The target was dUTP diphosphatase, with the sequence: MIVTNVKYFDEKMPKLEKKPHGDWIDVRAASISINGEKFDWLIDDEGKYYVPYFAGQFLLIGLGIAIQCPDRHEAHVAPRSSTFKNYGLIQTNSVGVIDWSYRGNNDQWFSPMLAMRDGRIEKYDRIAQFRFVEKMPRLSIKECVEFVDSVDRGGYGSTGVK

The starting minibinder had the sequence: MKKKVKLAIEIVAKIFRKYPDDIRKFALVLNKEFKKRNKELSLFGISSRRQADLLLQKHIVLKKRGFSNEEIEEELVELIEQMAR

Computed backbone of the complex, before any changes:
């Protein structure tokens, strides 16, 4: 069993939970900056904390955690399958890569997202997810003119539509 | 439409003058009033919830940029009028 240390920047946020099934761990919105301006959590008519956003805005979502990735591992942060459906947000870096060296006390995790429609995030909403990935082995990259003893596999559309 | 704009301005100005420096109280009271009066305040093509969110984001940005309370109130009124056009 590999042990990893997690620092929380927000004492009240729900703790990370590795579920028995599935390799990805949900992460939550702990802070929000919109177009470079940090926004305080507002209060709606039901007493819920939220931040509104509008189509075209760029959000930098603080995930409220820092993690020292295990040796020989890094972390990959991706949206949840429901993120676009529920929020209209797309993660602008495609996959967030948390390198092993990103392990200081102030190295908080963030998710950068573009709003494709108006919406809101409630405080601590599960907005993204991550997993650890083993680092590549040491490798050497060598140029060649052509591959030996190979046959093209074919790509997109190679099997036809009929 | 003209009647809804007048009502929205009255409500927003009253709440703002009561809580000019407390964005959370302003947001709480504004959200409650706009929900309560949703049919009265919905402008053509814009729900009262979206109107409140626009006003709140505008208030936050202007406050952080150092605008006076008088300037912020004027900008909120202008935004309400723009939403009605």
């Amino acid at each position: 069993m590999i042990v990893t240390n997690v620092k929380y920047f927000d004492e009240k946020m729900p703790k990370l939970e590795k579920k028995p099934h599935g390799d990805w761990i949900d992460v939550r919105a702990a802070s929000i900056s919109i177009n470079g301006e940090k926004f305080d959590w507002l209060i709606d008519d039901e007493g819920k904390y939220y931040v509104p956003y509008f189509a075209g805005q760029f959000l930098l979502i603080g995930l409220g955690i820092a993690i020292q990735c295990p040796d020989r591992h890094e972390a990959h942060v991706a949206p949840r399958s429901s993120t676009f459906k529920n929020y209209g947000l797309i993660q602008t870096n495609s996959v967030g890569v948390i390198d092993w060296s990103y392990r200081g006390n102030n190295d908080q995790w963030f998710s950068p997202m573009l709003a494709m429609r108006d919406g809101r995030i409630e405080k601590y909403d599960r907005i993204a997810q991550f997993r650890f990935v083993e680092k590549m082995p040491r490798l050497s990259i060598k140029e060649c003119v052509e591959f030996v003893d190979s046959v093209d596999r074919g790509g997109y559309g190679s099997t036809g539509v009929k | 439409m003209k009647k809804k704009v007048k009502l929205a301005i009255e409500i927003v100005a009253k709440i703002f003058r009561k809580y000019p420096d407390d964005i959370r109280k302003f947001a709480l009271v504004l959200n409650k009033e706009f929900k309560k009066r949703n049919k009265e305040l919905s402008l053509f093509g814009i729900s009262s919830r979206r109107q409140a969110d626009l006003l709140l984001q505008k208030h936050i940005v202007l406050k952080k940029r150092g605008f006076s309370n008088e300037e912020i109130e004027e900008e909120l009124v202008e935004l309400i009028e723009q939403m009605a056009r």

All structures and effects reported here are model predictions, plausible but untested by experiment.

The first variant carried R49P in binder helix 3, where R49 lay against target R120 despite their like charges. Predicted binding was weaker, and the complex could not be modelled with confidence. Proline removed the charge repulsion, but it lacks a backbone NH and may have distorted the helix.

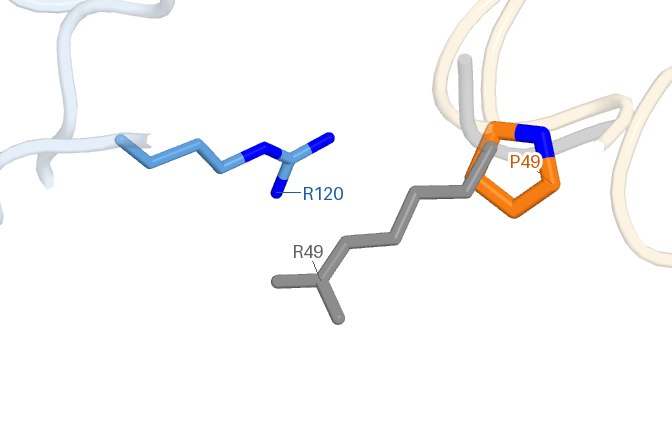
R49P beside target R120, with the old side chain in gray, the new one in orange and the target in blue. These views use one predicted model apiece and draw its polar contacts as dashes; the text follows the consensus of the predictions, so the two can differ.

K35L, in helix 2, replaced a lysine that rested against target D45 and formed a salt bridge with it. The result was a large predicted loss, with no reliable binding arrangement. Leucine cannot pair with a carboxylate, so the salt bridge was probably an important anchor.

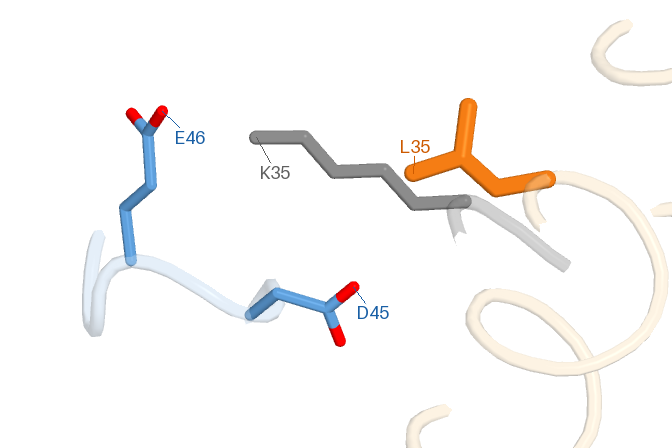
K35L with target D45 and E46.

L28H altered a helix 2 residue whose only partner was target I43. Predicted binding became much stronger. H28 still touched I43, gained a backbone-to-backbone hydrogen bond with it, and also hydrogen-bonded to the backbone of target D44. Histidine probably suited this strand edge because it can both pack and bond to exposed polar groups. This variant became the working design.

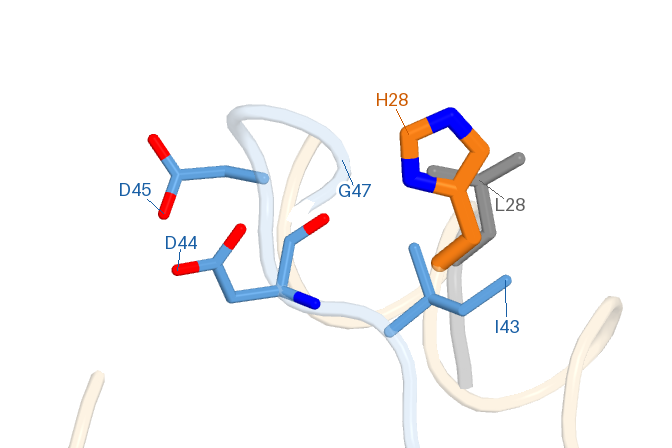
L28H with target I43, D44, D45 and G47.

R24Q shortened a helix 2 side chain that hydrogen-bonded to the backbone of target W41 and lay against I43 and Y49. It produced a large predicted loss. Q24 bonded to the backbones of target W41 and I43 and touched L42, but binder H28 lost its contacts with target I43 and D44. The cost may have come from this disturbance one helical turn away.

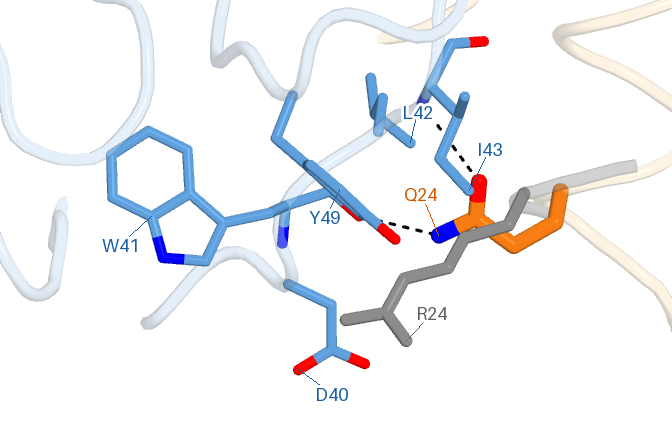
R24Q with target D40, W41, L42, I43 and Y49.

K32Y changed another helix 2 lysine in contact with target D45. Binding was predicted to be much weaker, and the binder's placement became uncertain. Although K32 had formed no salt bridge, a flexible, positive side chain probably suited this acidic loop better than a bulky ring.

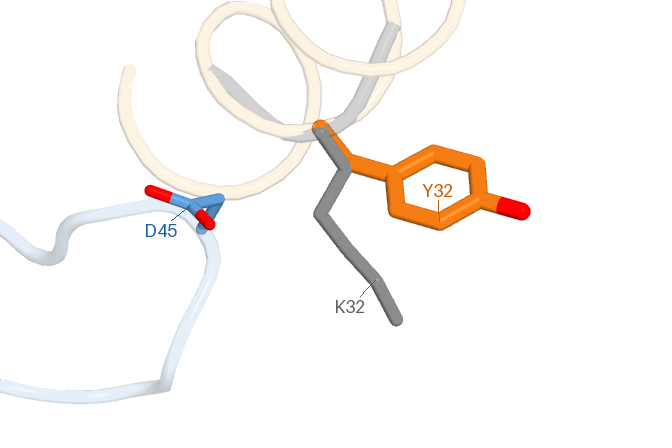
K32Y near target D45, with the variant laid onto the earlier design's pose.

In helix 3, L54F replaced a leucine that packed against the target's own F54. A large predicted loss followed, and no dependable complex emerged. Aromatic rings can pair favorably, but a rigid phenyl group may not have fitted the space here.

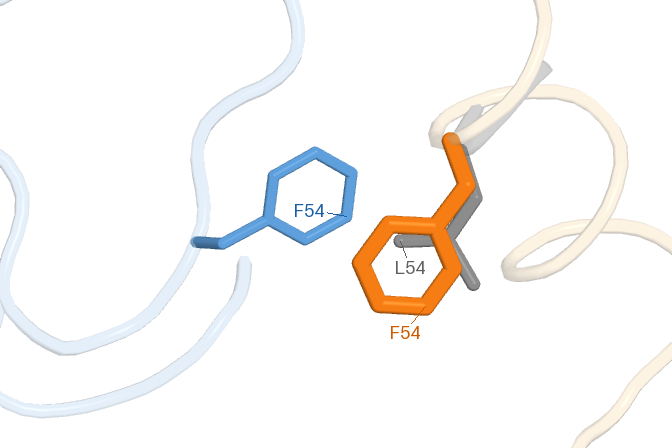
Binder substitution L54F beside target F54.

Further along helix 3, V61S changed a valine that only grazed target E37 and F39. Predicted binding was much weaker, even though S61 hydrogen-bonded to E37. The contacts did not explain a loss of this size, although giving up nonpolar surface near F39 may have contributed.

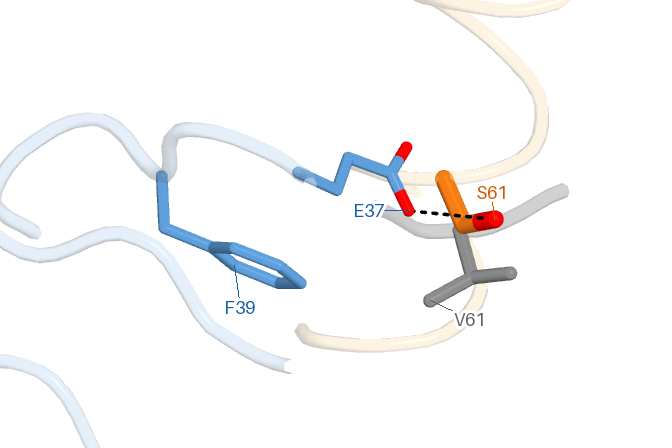
V61S with target E37 and F39.

A27S added a hydroxyl to a helix 2 residue that sat against target L42. This gave a predicted gain. S27 kept that contact and hydrogen-bonded to the backbone of target I43, while binder I23 came into contact with L42. Serine was apparently small enough to add a bond without crowding the strand. The substitution joined L28H in the working design.

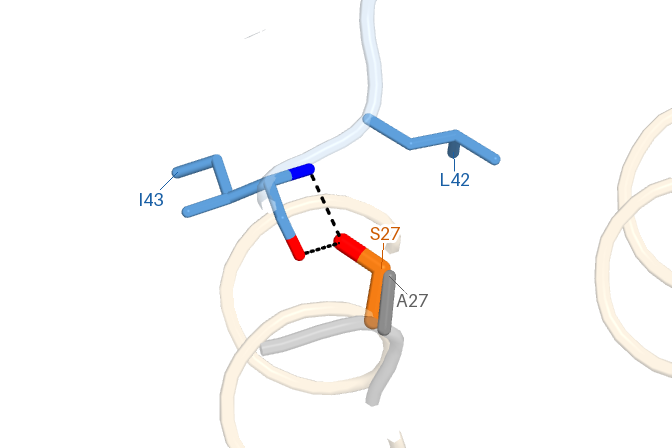
A27S with target L42 and I43.

R24Q was then tested with S27 present, R24 still contacting the target W41 backbone, I43 and Y49. Predicted binding was essentially unchanged. Q24 kept the W41 bond and the I43 contact but not Y49, binder I23 reached target D40, and H28 held its contacts. S27 may have steadied the helix against the strand, making arginine less necessary. The working design retained R24.

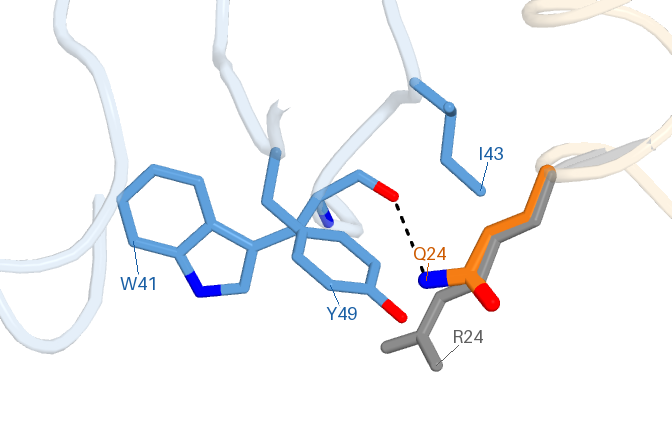
R24Q with target W41, I43 and Y49.

N31L replaced a helix 2 asparagine that hydrogen-bonded to target Y50 and the I43 backbone and touched D44 and D45. The outcome was a predicted loss. L31 packed against target D44, D45 and Y50 without either hydrogen bond. Target R120 also lost its contact with binder R49 and its salt bridge with binder D53, suggesting that part of the cost arose at helix 3.

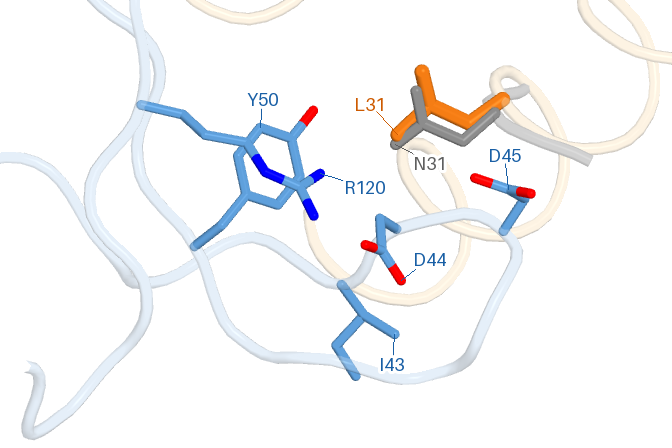
N31L with target I43, D44, D45, Y50 and R120.

L54M returned to the binder leucine facing target F54. It made no appreciable difference to predicted binding and was not retained. M54 preserved the contact, consistent with a site that accepts flexible aliphatic side chains more readily than a ring.

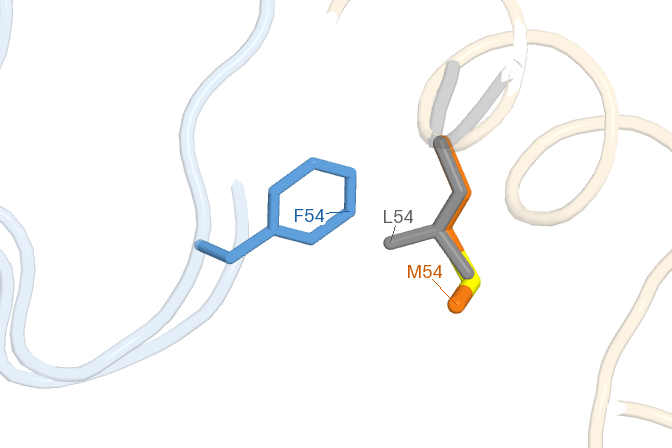
Binder substitution L54M beside target F54.

F44D+K64N changed two binder residues: F44, in a loop without steady target contact, and K64, in helix 3, which touched target K38 and hydrogen-bonded to its backbone. Predicted binding was stronger. Binder D44 likewise made no steady contact, while N64 kept the backbone bond and added a hydrogen bond to target E37. Elsewhere, binder I23 touched target D40, and R24 formed a salt bridge with D40 while approaching the like-charged K123. Removing a positive charge beside K38 may have helped, but neither substitution was tested alone. Both entered the working design.

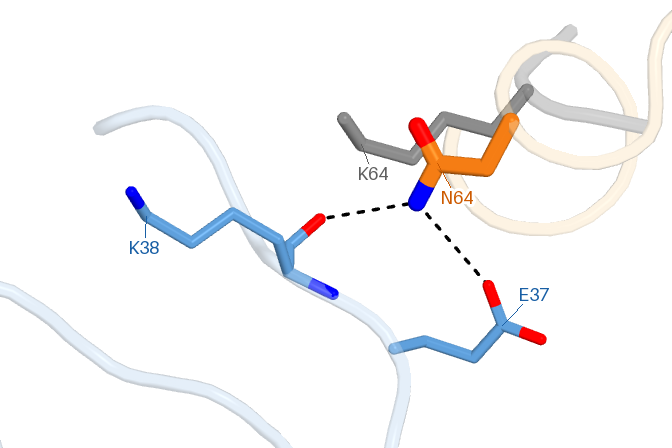
K64N with target E37 and K38.

I60M altered a helix 3 residue packed against target F39 and L42. Predicted binding stayed about level. M60 kept both contacts and also reached target D40, but a nonpolar side chain probably gained little from that acidic neighbor. I60 was kept.

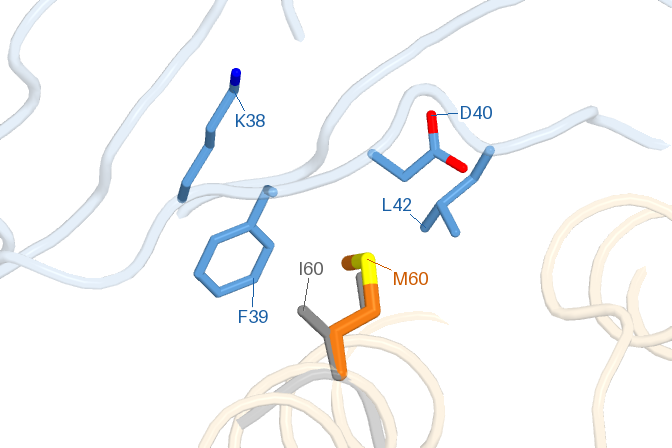
I60M with target K38, F39, D40 and L42.

M83I changed a helix 4 residue with no persistent target contact. The predicted effect was negligible, and the substitution was not adopted. I83 also stayed clear of the interface, and the contact between binder I23 and target D40 disappeared at no evident cost.

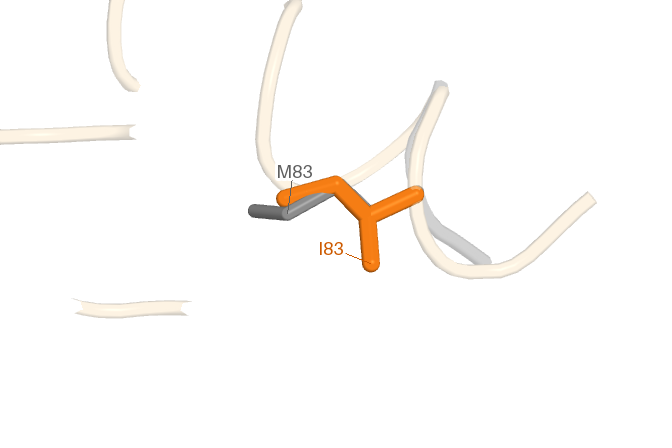
M83I, with no target residue close enough to be drawn.

N31L was revisited in the design carrying F44D+K64N, where N31 still bonded to target Y50 and the I43 backbone. Predicted binding was about the same. L31 again traded hydrogen bonds for packing against target D44, D45 and Y50. Binder I23 and K35 lost packing against target D40 and D45, respectively, and R24 moved away from target K123. The working design already lacked the salt bridge from binder D53 to target R120, which might explain the milder response. N31 was retained.

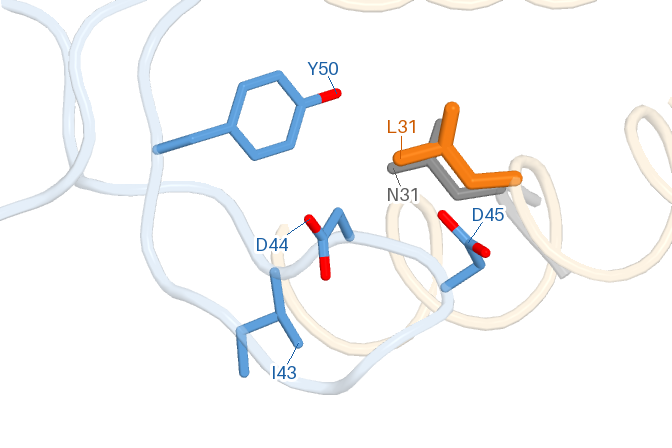
N31L with target I43, D44, D45 and Y50.

The best design overall carried A27S+L28H+F44D+K64N and showed a large predicted gain over the start, with a confidently modelled interface. Its sequence was: MKKKVKLAIEIVAKIFRKYPDDIRKFSHVLNKEFKKRNKELSLDGISSRRQADLLLQKHIVLKNRGFSNEEIEEELVELIEQMAR

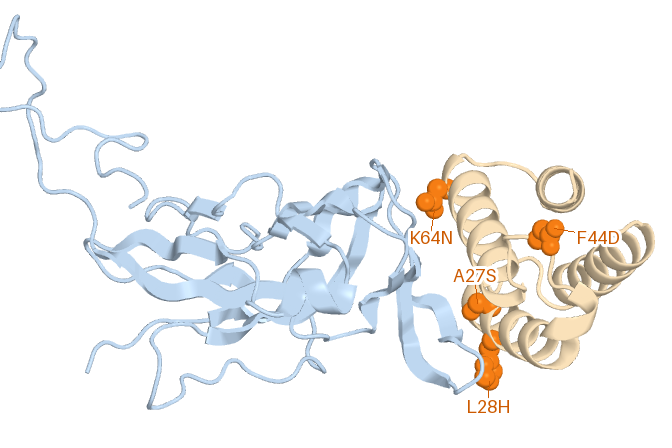
The final complex, with the target in pale blue, the binder in pale orange and the side chains that differ from the start as orange spheres.

Overall, the predictions favored a helix 2 that hydrogen-bonded to the target backbone from W41 to D44. This called for a small hydroxyl side chain at binder position 27 and a polar ring at 28. R24 and N31 were the safer choices, since their replacements were harmful or neutral depending on the surrounding design. Lysines at binder positions 32 and 35 suited target D45.

On helix 3, the predictions favored aliphatic side chains at binder position 54, against target F54, and at 60 and 61, near F39. A neutral amide at 64 fitted target E37 and K38, although its benefit was not separated from that of F44D. Binder R50, D53, L56 and Q57 also contacted the target but were never varied. The changes to avoid were uncharged, hydrophobic replacements for the lysines facing D45, proline at binder position 49, phenylalanine at 54 and serine at 61, where a new hydrogen bond did not prevent a large predicted loss.